Our target was the carrier domain of easA, a nonribosomal peptide synthetase from Emericella nidulans. The site was a mostly helical patch with adjoining loops, where hydrophobic side chains lay among serines and charged residues.

Here is the target: EPETLLERQVQQAWADVLRLPPTQIPIEHKSFLSVGGDSITAMHVVSWLRVRGITVAVRDVLESKSVAQLAQTAEVKD

And here is the starting binder, a nanobody: QVQLVESGGGLVQAGGSLRLSCAASGSIFDIIFLGWYRQAPGKQRELVAAIIGKGRLEYADSVKGRFTISRDNAKNTVYLQMNSLKPGDTAVYYCNLIDEPGGLVNLYWGQGTQVTVSS

Folding the sequences together gives this model.
């Protein structure tokens, strides 16, 4: 369960990009790669978030160990 | 510009082993991802193993304990050691590299090497 609006947005990004229900994307303990992500879909996550005013790096999508951890790297624009 | 060349594929009996190599050449600055993908006929390409950032390893569940990804920085080469091969491992295997000099993302693919595992 997401604890913040930003965690919810990151969860939804992974879900939409991977074509999975959000209920299958845990907030903790699973990296993007471990839930079926890859280098290509990582770039799609970056784009999905950017159009919604949320900036993360491709490096951080790949390196983060969970939705929660990736959310901590994000920069939110006005 | 970066070029990736895979080698080491071939025909092998089930239970056997192969070692794939991916030699990288060209201007490489800040590698953030090195991975092996595979694609079987009629299926989508899937990530098999990756080295992320400074060395964290990730494997697909279907290959854990059987495959090992590694790199030799002196030779600019990444390897995939494949043990206990099964017919379901039959696919074209592709090397993938992401280089991020100064925040600009460059993604490269090799041309692929065929692995065929006979029963």
């Amino acid at each position: 369960e997401p604890e913040t609006l930003l965690e919810r947005q990151v969860q939804q990004a992974w879900a939409d990009v991977l074509r999975l229900p959000p209920t299958q994307i845990p907030i903790e303990h699973k990296s993007f790669l471990s839930v079926g992500g890859d280098s290509i879909t990582a770039m799609h996550v970056v784009s999905w978030l950017r159009v919604r005013g949320i900036t993360v790096a491709v490096r951080d999508v790949l390196e983060s160990k969970s939705v929660a951890q990736l959310a901590q790297t994000a920069e939110v624009k006005d | 510009q970066v070029q990736l060349v895979e080698s080491g594929g071939g025909l092998v009996q089930a239970g056997g082993s192969l070692r794939l190599s991916c030699a990288a050449s060209g201007s490489i600055f800040d590698i953030i991802f090195l991975g092996w993908y595979r694609q079987a006929p009629g299926k989508q390409r899937e990530l098999v193993a990756a080295i992320i950032g400074k060395g964290r390893l990730e494997y697909a569940d279907s290959v854990k304990g059987r495959f090992t990804i590694s790199r030799d920085n002196a030779k600019n080469t990444v390897y995939l050691q494949m043990n206990s091969l099964k017919p379901g491992d039959t696919a074209v295997y592709y090397c993938n590299l992401i280089d991020e000099p100064g925040g600009l993302v460059n993604l490269y693919w090799g041309q692929g090497t065929q692995v065929t595992v006979s029963s």

Every structure and binding outcome here was computed, and nothing was measured. Numbering runs sequentially along each chain rather than following an antibody scheme.

At the outset, all three CDRs and part of the framework met the target. Each round mutated the running best, initially this starting design.

## Round 1: R56V/E58L

We began in CDR2 with R56V/E58L, and predicted affinity was lower. R56 had hydrogen-bonded to the backbone of target L62 and E63, and E58 to target S31. Valine made no lasting contact, while leucine kept only the packing on target L33. The lost hydrogen bonds plausibly explained the decline.

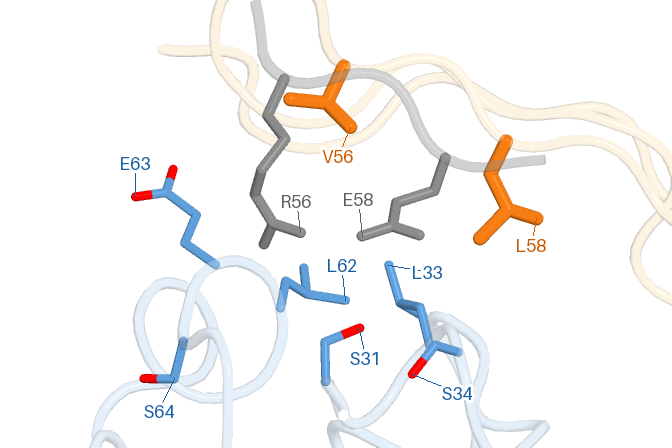
Binder mutations R56V/E58L, with old side chains gray and new ones orange, and target S31, L33, L62 and E63 in blue. Dashes in these pictures mark polar contacts in a single prediction; the text counts only contacts that most of the models share.

## Round 2: F33Y/R56K

With F33Y/R56K, predicted affinity was far lower. F33, in CDR1, had rested against target S39 and L62. Both substitutions were chemically conservative, yet the nanobody could no longer be placed reliably, so there were no new contacts to interpret.

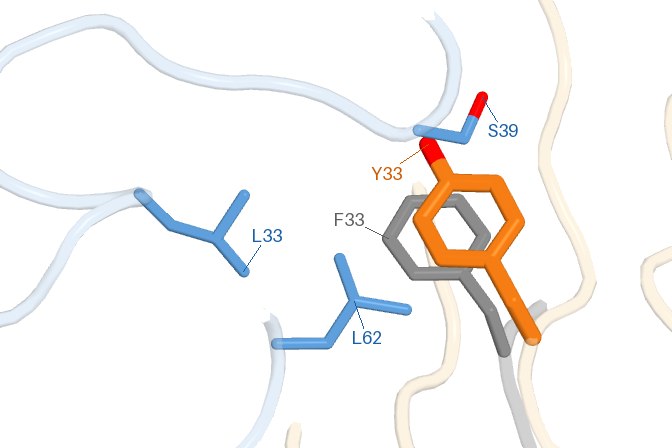
Binder F33Y beside target L33, S39 and L62.

## Round 3: F33L/R56G

F33L/R56G also gave far lower predicted affinity. It removed both the aromatic ring and the arginine that bonded to the target backbone, and again no trustworthy binding arrangement emerged. Either loss might have been responsible.

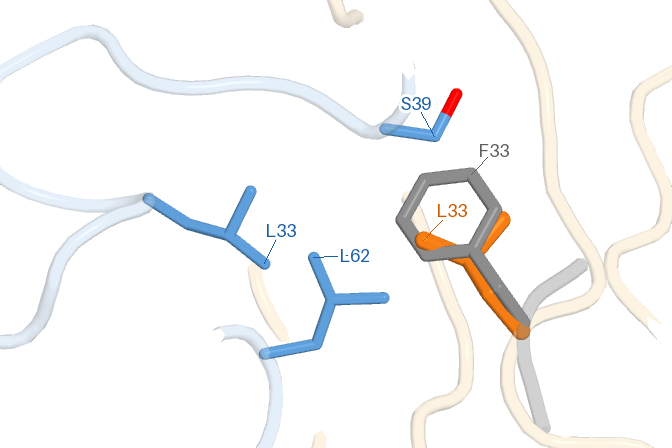
Binder F33L with target L33, S39 and L62.

## Round 4: F33L

For F33L alone, predicted affinity was again far lower. Even with R56 intact, the binder's placement was uncertain. Leucine is hydrophobic too, so the fit against target S39 and L62 probably depended on the ring's size and flat shape.

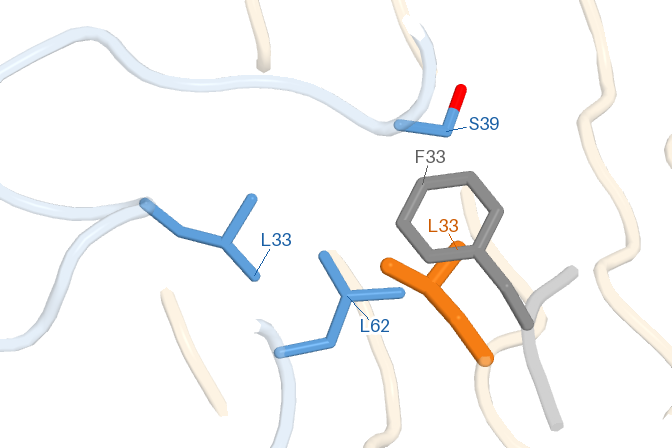
The single binder mutation F33L near target L33, S39 and L62.

## Round 5: E58P

Back in CDR2, E58P lowered predicted affinity. Proline lost the hydrogen bond to target S31 and only grazed target L33. Binder R56 picked up S31, apparently without compensating, and binder I52 lost its packing on target E63.

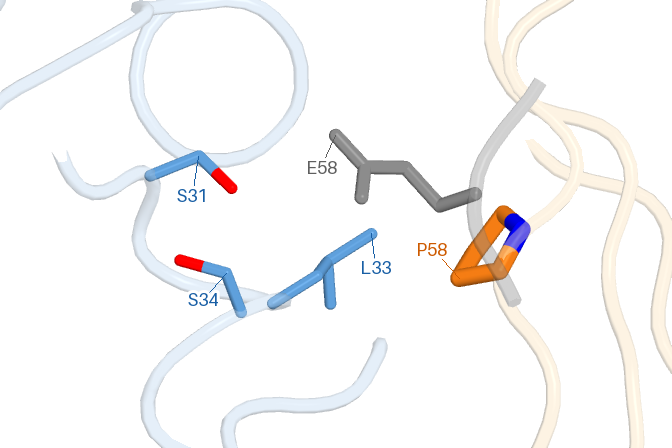
Binder E58P alongside target S31, L33 and S34.

## Round 6: P101Y

P101Y, in CDR3, gave higher predicted affinity and became the running best. Neither residue touched the target consistently, so the contacts did not explain the gain. Removing proline may have let the loop settle differently.

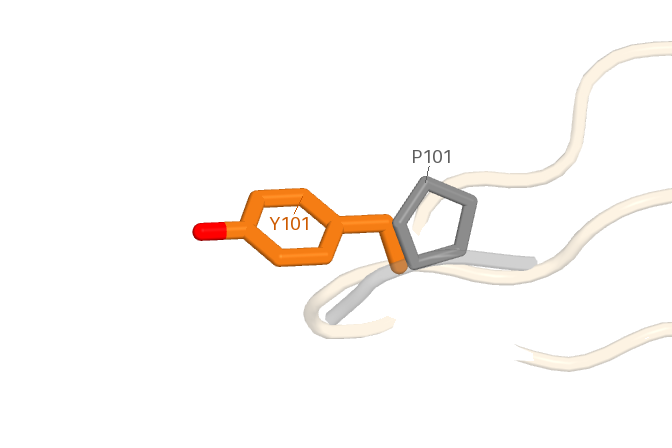
Binder P101Y, with no target residue close enough to draw.

## Round 7: L107I

Predicted affinity fell with L107I, further along CDR3. Leucine had brushed target S39, I40 and M43, whereas isoleucine packed against M43. That firmer contact did not account for the loss, though branching nearer the backbone may have fitted poorly.

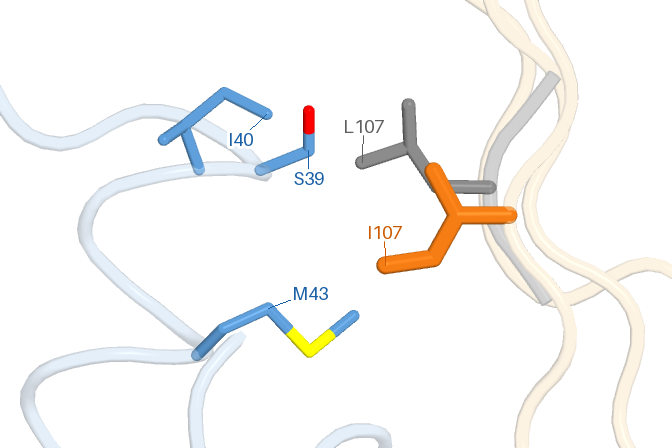
Binder L107I facing target S39, I40 and M43.

## Round 8: E100D

E100D left predicted affinity essentially unchanged and was not kept. The shorter CDR3 side chain preserved the salt bridge to target R59, suggesting that either acid could reach this flexible arginine.

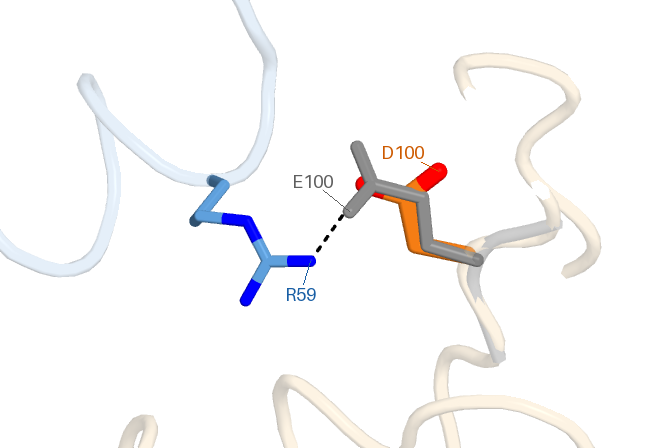
Binder E100D next to target R59.

## Round 9: R56F

Next came R56F, with lower predicted affinity. In the running best, arginine hydrogen-bonded to the backbone of target L62. Phenylalanine's ring cannot donate that bond and found no stable contact, and binder E58 also lost its bond to target S31. As with valine, a hydrophobic replacement seemed ill suited here.

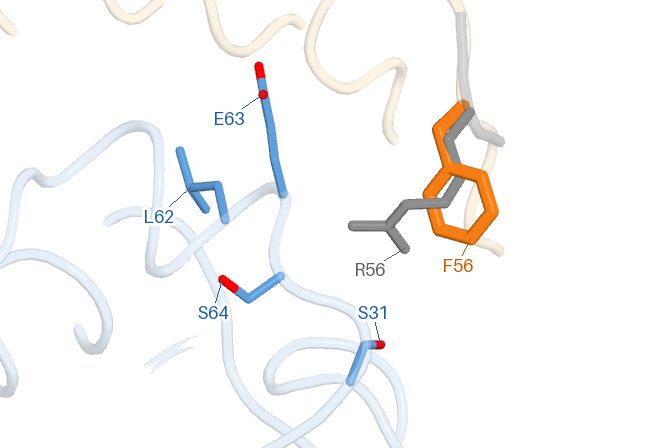
Binder R56F with target S31, L62, E63 and S64.

## Round 10: I52P/G53H

The CDR2 pair I52P/G53H came out lower in predicted affinity. I52 had spanned target L33, L62 and E63, while proline retained only L33. Histidine packed against E63, which glycine had scarcely reached, but binder R56 lost its backbone hydrogen bond. The weakened hold around target L62 may have outweighed the addition.

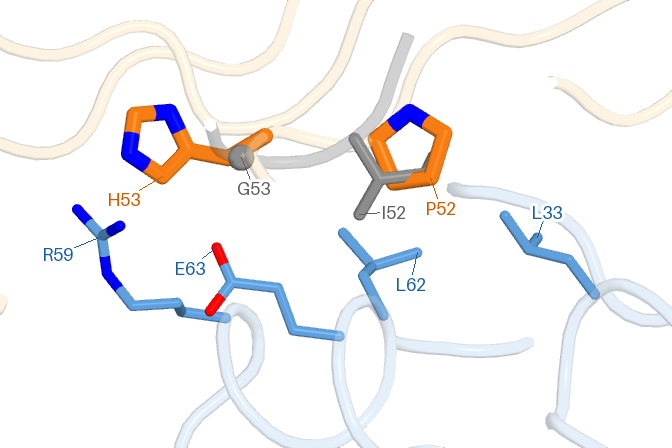
Binder I52P/G53H near target L33, R59, L62 and E63.

## Round 11: I32M

In CDR1, I32M reduced predicted affinity. Methionine kept isoleucine's packing against target R59 and L62 and added target V58, so contacts alone gave no reason for the drop. One possibility was the cost of ordering a more flexible side chain.

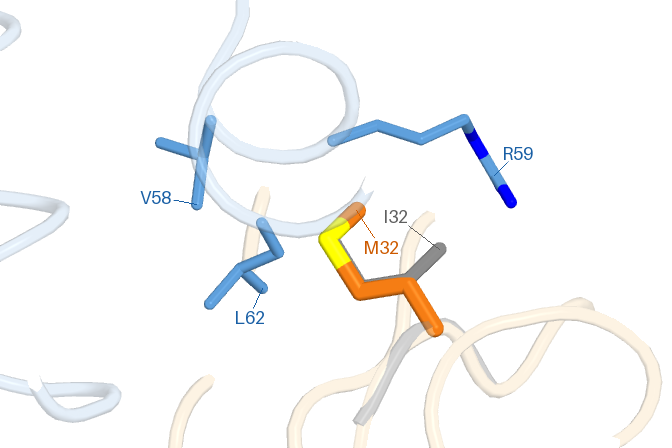
Binder I32M beside target V58, R59 and L62.

## Round 12: I52V/I98N

Predicted affinity was far lower for I52V/I98N. The smaller valine held target L62 and E63 but lost L33. In CDR3, I98 had packed against target S39, whereas asparagine only skimmed S39 and L62. Thinner packing, an unpartnered polar group, or both could have contributed.

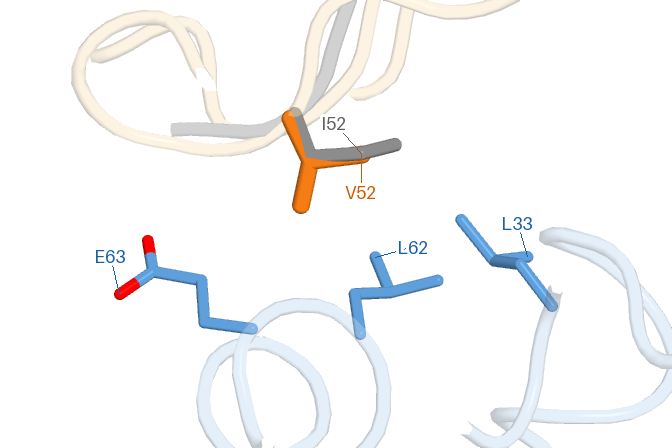
Binder I52V with target L33, L62 and E63.

## Round 13: I98V/V105N

I98V/V105N, both in CDR3, raised predicted affinity and joined P101Y in the running best. V98 only lightly touched target S39 and M43, and N105 lay against target V58 as valine had. Binder I32 gained packing on V58, perhaps through a small shift in the interface. That contact had also appeared with E100D without benefit, so the cause remained unclear, and neither mutation could be credited alone.

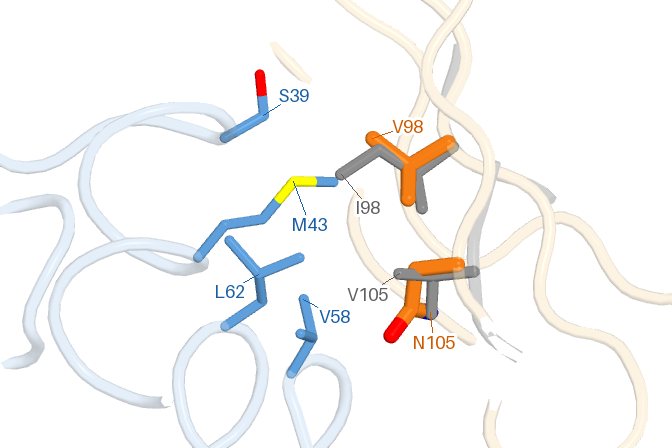
Binder I98V/V105N among target S39, M43, V58 and L62.

## Round 14: F29S/L107M

With F29S/L107M, predicted affinity held about level, and the running best stood. Binder position 29, in CDR1, had no persistent contact before or after. Methionine extended position 107's packing from target M43 to S39 and I40 as well, yet the pair brought no net gain.

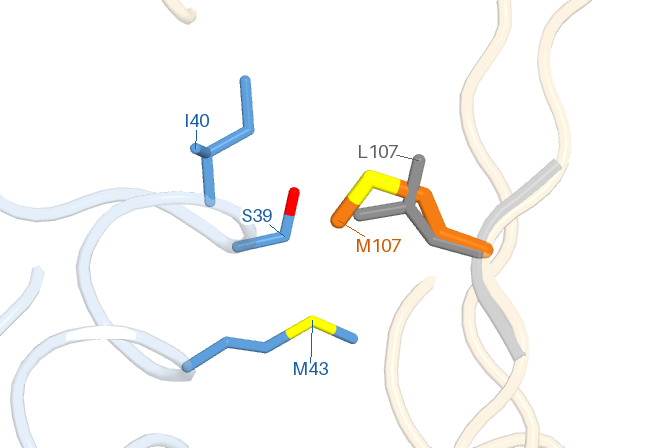
Binder L107M near target S39, I40 and M43.

## Round 15: G55D

G55D made no appreciable difference to predicted affinity and was not carried forward. Neither residue at this CDR2 position steadily engaged the target, which probably explained why the added charge was tolerated.

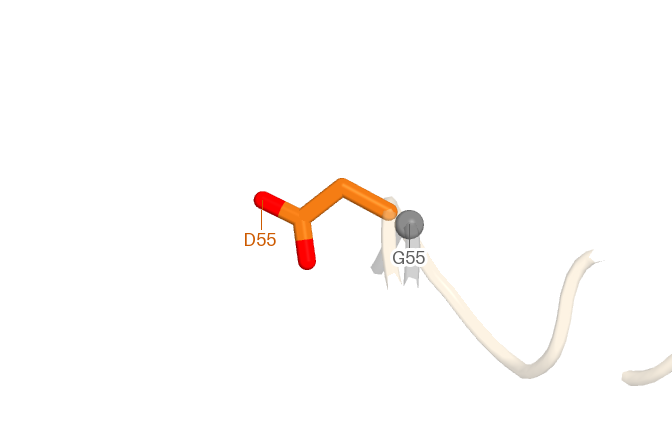
Binder G55D, with no target residue near enough to show.

## Round 16: F33L/L107F

F33L/L107F drove predicted affinity far lower. Leucine at binder position 33 kept target L33 and L62 but lost S39, while F107 reached target S39 as well as M43. Binder L47 shifted from target D38 to L33, binder I32 lost target V58, and binder I52 lost target L62. Given round 4, F33L was the likelier cause, although L107F was never tried alone.

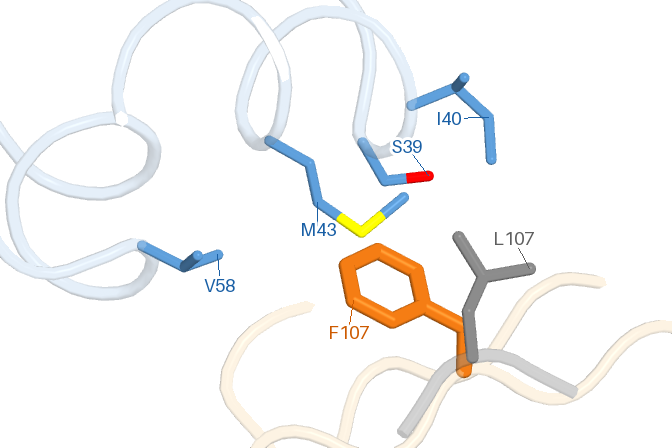
Binder L107F with target S39, I40, M43 and V58.

## The resulting design

The overall best came from round 13 and carried I98V/P101Y/V105N: QVQLVESGGGLVQAGGSLRLSCAASGSIFDIIFLGWYRQAPGKQRELVAAIIGKGRLEYADSVKGRFTISRDNAKNTVYLQMNSLKPGDTAVYYCNLVDEYGGLNNLYWGQGTQVTVSS

Its predicted affinity was far higher than the starting design's, and its interface was modelled with moderate confidence.

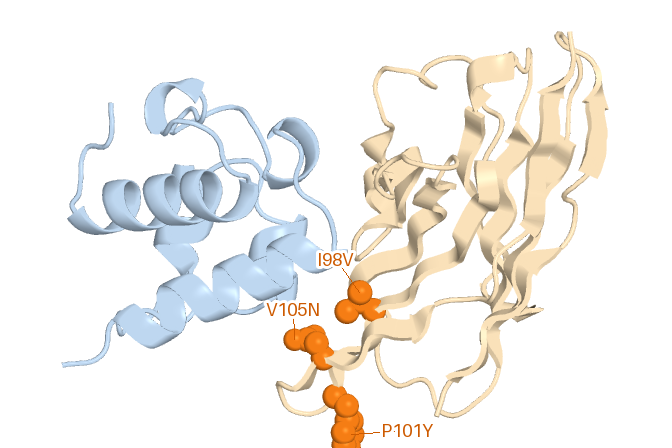
The final complex, with the target pale blue, the binder pale orange and the side chains changed by I98V/P101Y/V105N as orange spheres.

So what did this target want? The predictions favored a hydrophobic center, with binder F33 and I52 covering target L33 and L62, and binder I32 against target V58, R59 and L62. Around it, acidic binder residues 30 and 100 paired with target R59, and binder R56 bonded to the target backbone. Binder E58 also fared better than its replacements, although its bond to target S31 was absent from the final model.

Binder Y37 and N96 hydrogen-bonded to target S39, while framework L47 and W109 covered target D38 and I40, respectively. None of these was varied, so their importance went untested. Against target M43, leucine sufficed at binder position 107.

The predictions argued against replacing F33, shrinking I52, making R56 hydrophobic, putting proline at the binder's CDR2 contacts, or assuming that swaps like I32M and L107I were harmless. They favored preserving that center and adjusting CDR3, where the gains arose at residues with modest target contact or none.